Researcher: The target is a VRR-NUC domain-containing protein from an Elusimicrobiota bacterium.

Target sequence: MNIEHGHQVALVNWWALEANRRGIDARTLVAIPNQGRAGGWRQARRGAYMKAEGQRAGMPDLVLFIPSQGYHGLAIELKAPSKTARLSPAQNEMMKILSGQGYVAVVAWGWEDAKDQILSYLGAAR

Starting nanobody, numbered sequentially: QVQLVESGGGLVQVGGSLRLSCVVSGSVYNILIEGWYRQAPGKRREMVADILPFDVLKYAGSVKGRFTISRDNAKKTSYLQMNNVKPEDTGVYYCRLLPKRLYWGQGTQVTVSS

Folding the sequences together gives this model.
Amino acid sequence: MNIEHGHQVALVNWWALEANRRGIDARTLVAIPNQGRAGGWRQARRGAYMKAEGQRAGMPDLVLFIPSQGYHGLAIELKAPSKTARLSPAQNEMMKILSGQGYVAVVAWGWEDAKDQILSYLGAAR
Amino acid sequence: QVQLVESGGGLVQVGGSLRLSCVVSGSVYNILIEGWYRQAPGKRREMVADILPFDVLKYAGSVKGRFTISRDNAKKTSYLQMNNVKPEDTGVYYCRLLPKRLYWGQGTQVTVSS
Repeated sequence: MNIEHGHQVALVNWWALEANRRGIDARTLVAIPNQGRAGGWRQARRGAYMKAEGQRAGMPDLVLFIPSQGYHGLAIELKAPSKTARLSPAQNEMMKILSGQGYVAVVAWGWEDAKDQILSYLGAAR
Repeated sequence: QVQLVESGGGLVQVGGSLRLSCVVSGSVYNILIEGWYRQAPGKRREMVADILPFDVLKYAGSVKGRFTISRDNAKKTSYLQMNNVKPEDTGVYYCRLLPKRLYWGQGTQVTVSS
């Protein structure tokens, strides 16, 4: 389990509790499956099937499908807390596409940063 | 404490120009959205322009090509440059800022006269 996976699990677990507190369906925070990393025949073959089914390079790790602040949702690229990683060209392009379609697109450095951005996007709980 | 103060509103003739300013006082970090909204008489407050993460700029369709939003980080100020104004641009203009919670300014009146 890599560091980013652990942070994504933590965020999703936190959201289950926060969504319940707000009376919101927890399934509104949705993970976007990534294509497998390069390597091995099996992973390359799976990547081809997923691309044929409409997967797109550079999709953010998560999307919150809740309208707020005049936007349709919040798209989140989740990075390890070190802030040393950069967005790939595909990630940058997809973030701009989503912004043009009425989403707020962000990079979050660790799950606590992502939590804070979700809370900011949604506003204070009632 | 964070406060937003708009200025630069007033009377402007159709086709003219006006620049609004919004000064942010206090310490603010991790801004998710910074922008301008307006409220015409008898209507709901509506988005005019936003600055999103990665300096992505969004404009309402009715102002695109005529208005420009910008920010001067050193002065902690955002600007809305309004060019070629129309009667339907009349209203109270509010700046808003969303770091950890949503802040609004008190508004500045813009009146477009023929």

Modeller: Every structure and outcome here is a computed prediction, not a measurement.

Researcher: What's the likely effect of two nanobody substitutions together, L to Y at position 98 and P to D at position 99?

Modeller: Likely a loss in binding. In CDR3, L98 rests against the target's Q69 and S120, and the P99 backbone hydrogen-bonds to S120. Y98 shifts to the target's Y71 and V104, D99 makes no lasting contact, and the nanobody's I33 and R96 each lose a contact with Q69. Either substitution could be responsible, and neither is kept.

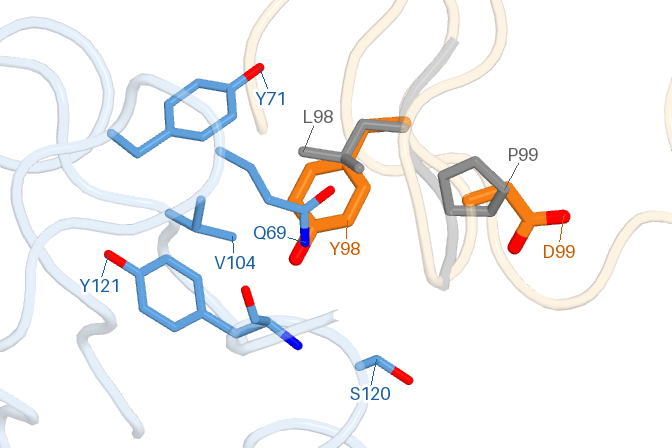
L to Y at 98 and P to D at 99 near target Q69, Y71, V104 and S120, with the old binder overlaid on the new pose, old side chains gray, new ones orange and target residues blue. In every panel, a dashed line is a polar contact in that particular model; the discussion ignores those that don't recur across predictions.

Researcher: What's the verdict on D to Q at position 50 with L to I at position 98?

Modeller: Unfavourable, with much weaker predicted binding. D50 in CDR2 hydrogen-bonds to the target's Y71. Glutamine is longer and uncharged, while isoleucine moves L98's branch nearer the backbone. The variant has no reliable placement on the target, so I can't separate their effects.

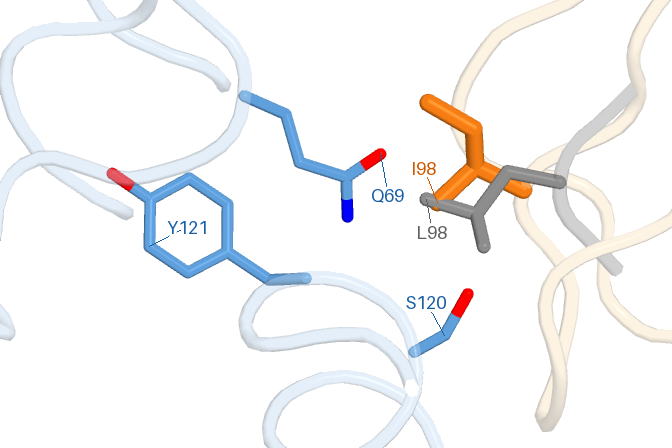
L to I at 98, near target Q69, S120 and Y121.

Researcher: Is R to N at position 96 worth synthesizing if my goal is tighter binding?

Modeller: No, it probably binds far worse. R96 in CDR3 hydrogen-bonds to both the side chain and backbone of Q69, in a target loop. With asparagine, no convincing complex emerges. It can donate hydrogen bonds too, but may be too short to reach.

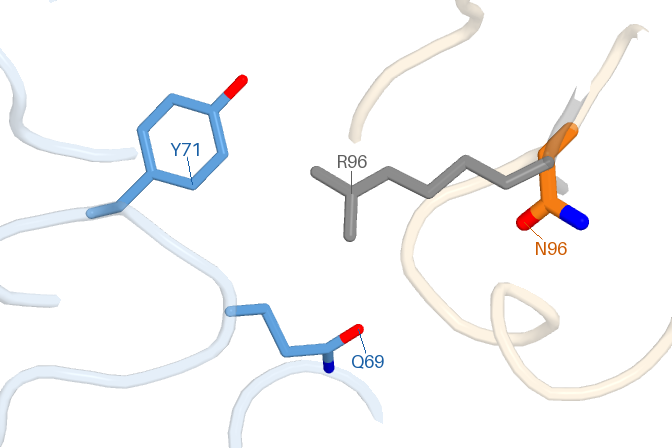
R to N at 96, near target Q69 and Y71.

Researcher: Suppose someone swaps in L to P at position 102. Is that an upgrade?

Modeller: No, a predicted downgrade. L102 only grazes the target's Q69, and proline has no persistent contact. The nanobody's P53 and K100 gain packing, but R96 loses its bond to the Q69 backbone. Proline's constrained backbone may reshape CDR3.

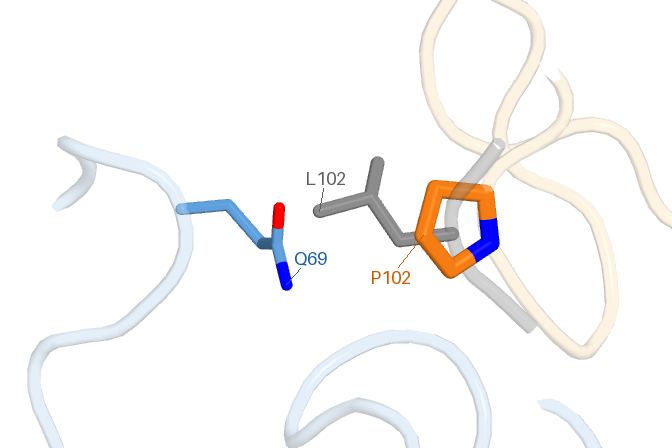
L to P at 102, near target Q69.

Researcher: Sort L to G at position 32 with R to Y at position 96 into a bin: stronger binder, weaker binder or no change.

Modeller: A much weaker binder, as modelled, with no dependable pose. L32 in CDR1 covers the target's V104, S120 and Y121, where a strand meets a helix. Glycine removes that hydrophobic side chain, and tyrosine replaces the arginine that holds Q69. Either could be costly.

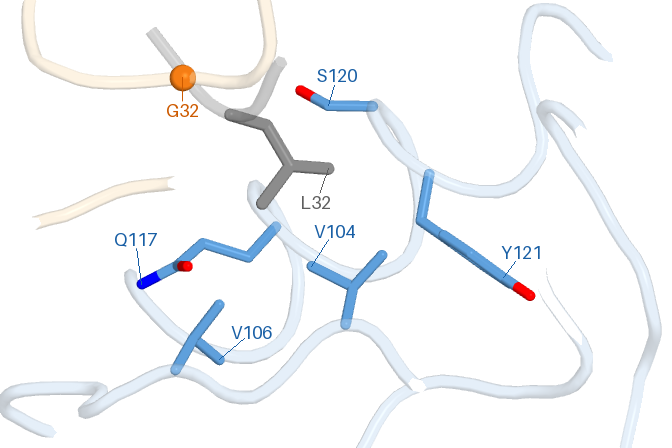
L to G at 32, overlaid on the earlier design's pose near target V104, S120 and Y121.

Researcher: What's the likely effect of L to H at position 52?

Modeller: Likely a large loss in binding. L52 in CDR2 lies against the target's Y71, and the histidine variant finds no trustworthy pose. I infer that a flat, polar ring suits this spot less than an aliphatic side chain.

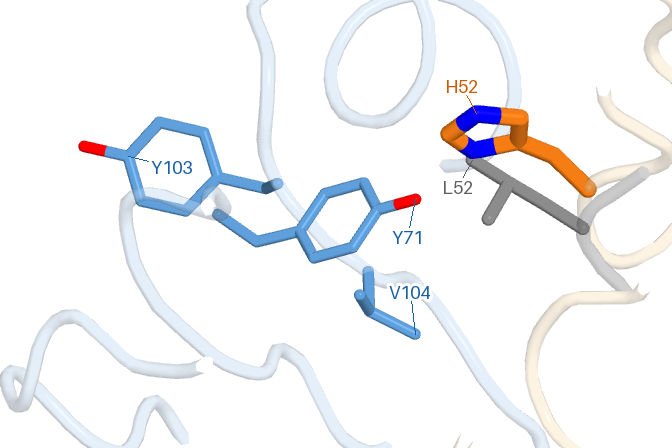
L to H at 52, near target Y71, Y103 and V104.

Researcher: What's the verdict on D to Y at position 50?

Modeller: Strongly unfavourable in the prediction, and the pose becomes uncertain. Aspartate is a compact hydrogen-bond acceptor for the target's Y71. Tyrosine may be too bulky to preserve that arrangement. The starting design remains the current lead.

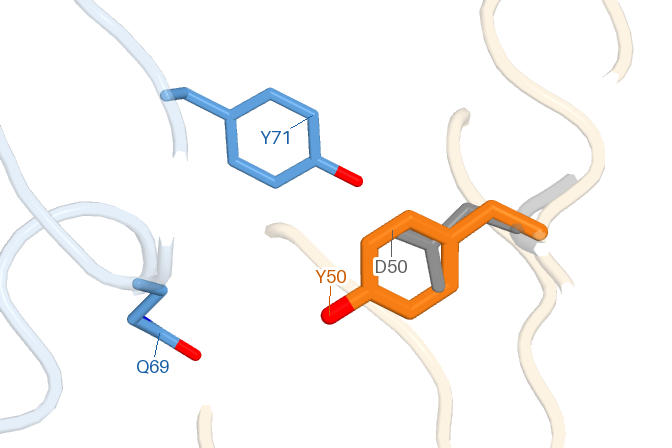
D to Y at 50, near target Q69 and Y71.

Researcher: Is L to V at position 52 worth synthesizing?

Modeller: Yes, it likely binds better, and it becomes the current lead. Valine keeps the packing against the target's Y71, while the nanobody's N30 gains a hydrogen bond to the target's D113. The smaller side chain may let the nanobody settle differently, though the local contact alone doesn't explain the gain.

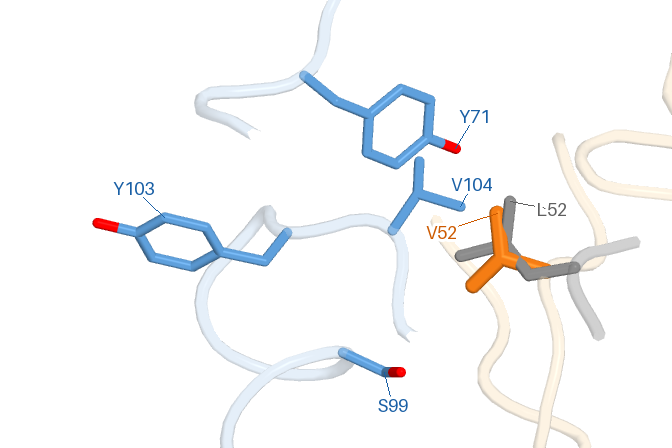
L to V at 52, near target Y71, S99, Y103 and V104.

Researcher: Would L to N at position 32 with P to I at position 53 be an upgrade?

Modeller: No, a steep predicted downgrade, leaving no credible pose. In the current lead, L32 contacts the target's V104 and Y121, while P53 packs against its A105 and makes a backbone hydrogen bond to its S99. Asparagine brings polarity to a hydrophobic patch, and isoleucine removes proline's rigidity from CDR2. This round can't tell which matters more.

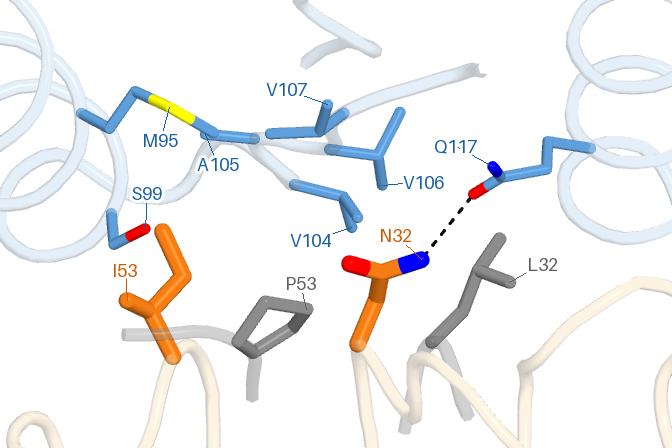
L to N at 32 and P to I at 53, near target S99, V104, A105 and V106.

Researcher: Which bin for L to Y at position 32 with R to M at position 101?

Modeller: Weaker binder, by a wide predicted margin, and again the placement is unreliable. R101 merely brushes the target's S120, so I suspect tyrosine crowds leucine's site by the target's V104 and Y121. The pairing leaves that unproven.

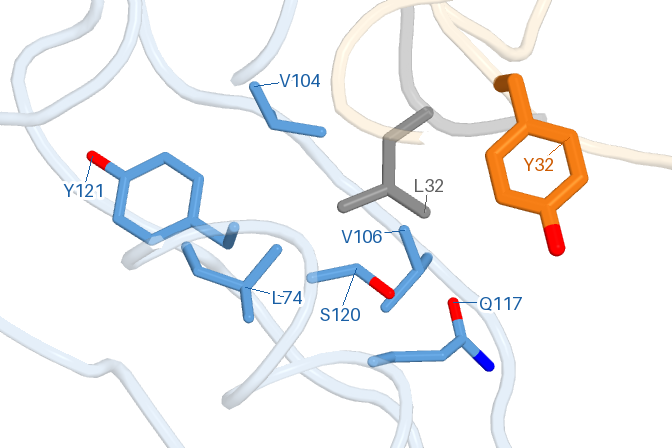
L to Y at 32, overlaid on the earlier design's pose near target V104, V106, S120 and Y121.

Researcher: What's the likely effect of N to Y at position 30 with P to A at position 99?

Modeller: Likely a gain in binding, and both join the current lead. N30 in CDR1 bonds to the target's D113 and touches Q117. Tyrosine gives up D113 but lies along that helix, packing against D116 and Q117 and hydrogen-bonding to S120 and the D116 backbone. A99 keeps proline's backbone bond to S120. Tyrosine's ring and hydroxyl offer a plausible explanation, but neither substitution is tested alone.

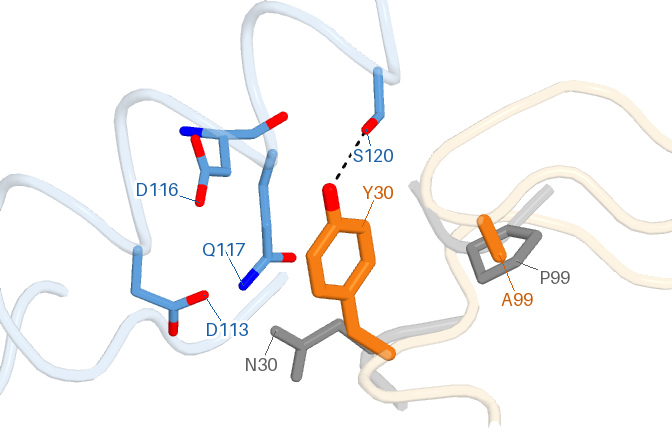
N to Y at 30 and P to A at 99, near target D113, D116, Q117 and S120.

Researcher: What's the verdict on L to D at position 102?

Modeller: Favourable: predicted binding improves, so D102 is carried forward. Neither residue holds a lasting contact with the target here. However, the nanobody's K100 gains a salt bridge to the target's D116, while I33 loses its packing on the target's V104. The benefit looks indirect, perhaps through how CDR3 sits.

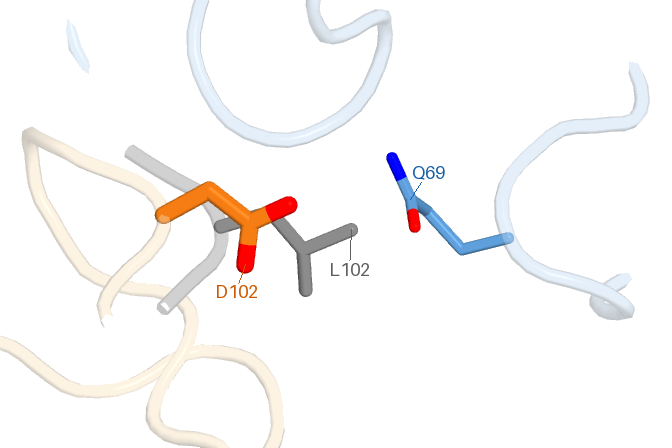
L to D at 102, near target Q69.

Researcher: Is V to L at position 52 worth synthesizing on this background?

Modeller: Probably not; predicted binding looks unchanged, so valine stays. Both pack against the target's Y71. With leucine, the nanobody's K58 switches its hydrogen bond from the target's G70 backbone to G100, and P53 loses its bond to the target's S99. Valine's earlier advantage apparently depends on the surrounding sequence.

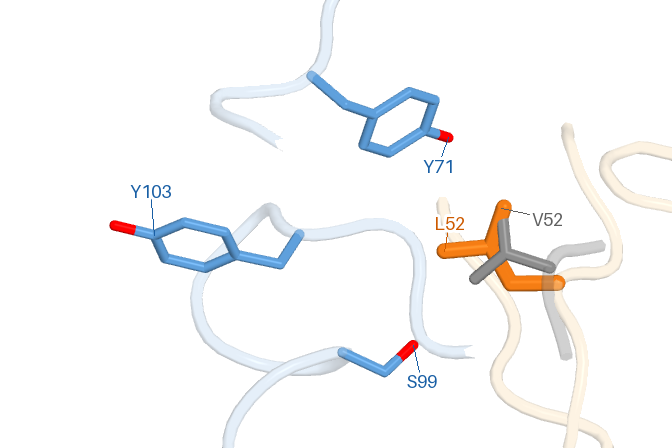
V to L at 52, near target Y71, S99 and Y103.

Researcher: Suppose someone swaps in P to N at position 53. Is that an upgrade?

Modeller: No, a downgrade in the model. Asparagine keeps the backbone bond to the target's S99 and adds a bond to the A105 backbone, but loses proline's packing against V104 and A105. The nanobody's Y30 also loses its hold on the target's D116. The new bond seems not to repay those losses.

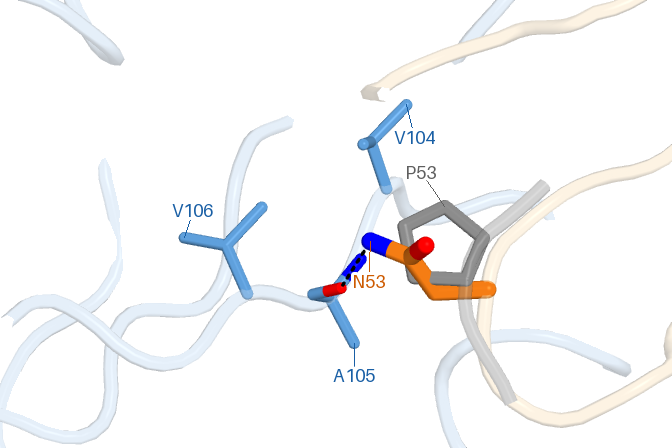
P to N at 53, near target V104, A105 and V106.

Researcher: Which bin for L to T at position 32?

Modeller: A far weaker binder, by prediction. Leucine nestles among the target's V104, Q117, S120 and Y121. Threonine only skims V104, V106 and Q117, and the nanobody's Y30 loses its bond to S120. This round isolates position 32, and suggests that a shorter, more polar side chain can't fill the site.

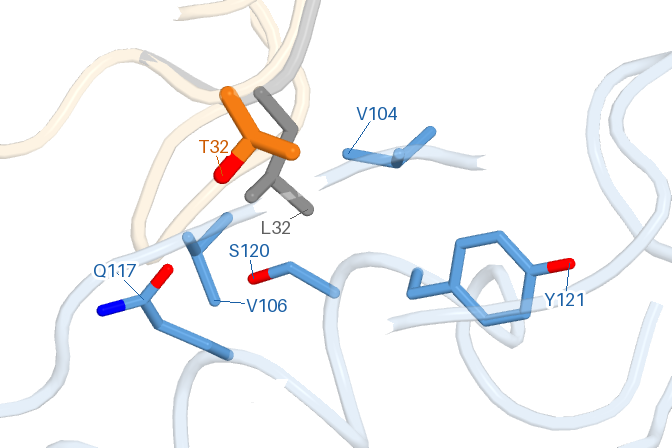
L to T at 32, near target V104, V106, Q117, S120 and Y121.

Researcher: What's the likely effect of K to Y at position 100?

Modeller: Likely no real change, so lysine stays. Tyrosine trades the salt bridge with the target's D116 for packing against D116 and R126, and the backbone bond to S120 survives. That packing may offset the lost charge pair.

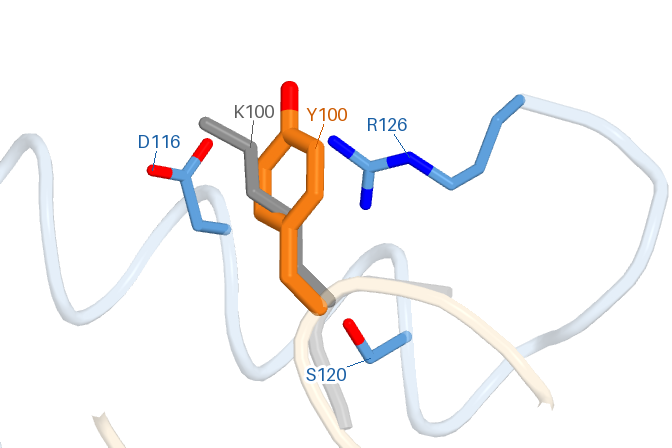
K to Y at 100, near target D116, S120 and R126.

Researcher: Which design comes out best overall?

Modeller: The current lead, carrying Y30, V52, A99 and D102. It is predicted to bind far better than the start, with a confidently modelled interface.

Final sequence: QVQLVESGGGLVQVGGSLRLSCVVSGSVYYILIEGWYRQAPGKRREMVADIVPFDVLKYAGSVKGRFTISRDNAKKTSYLQMNNVKPEDTGVYYCRLLAKRDYWGQGTQVTVSS

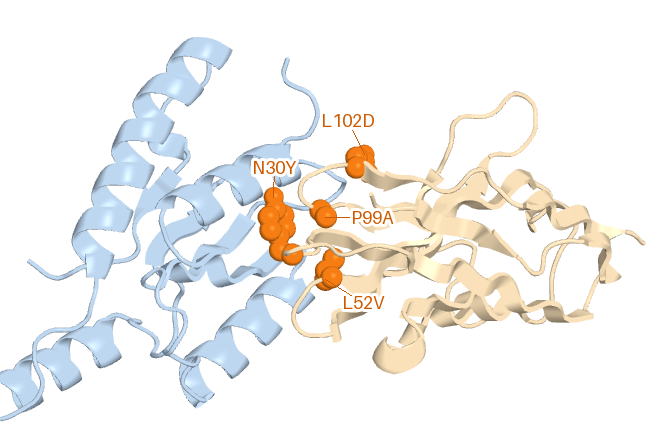
The final complex, with the target pale blue, the binder pale orange and side chains that differ from the start as orange spheres.

Researcher: What does this target want from a binder?

Modeller: The predictions favour hydrophobic packing flanked by well-placed hydrogen bonds. Leucine at nanobody position 32 fills the patch by the target's V104 and Y121, and proline at 53 suits the strand at V104 and A105. The nanobody's F54 covers the target's L87 and M95, though it is never varied. The target's Q69 to Y71 loop favours a compact acceptor at nanobody position 50, valine or leucine at 52, and arginine's long reach at 96.

Along the target's D116 to S120 helix, the best design uses Y30 and backbone hydrogen bonds from positions 99 and 100, with lysine or tyrosine serving about equally at 100. Position 102 favours aspartate despite making no steady contact.

The predictions argue against small polar residues at 32, bulk at 50, histidine at 52, asparagine at 53 or 96, and proline at 102. Every variant replacing L32, D50 or R96 is predicted to bind far worse, so those are the first to preserve.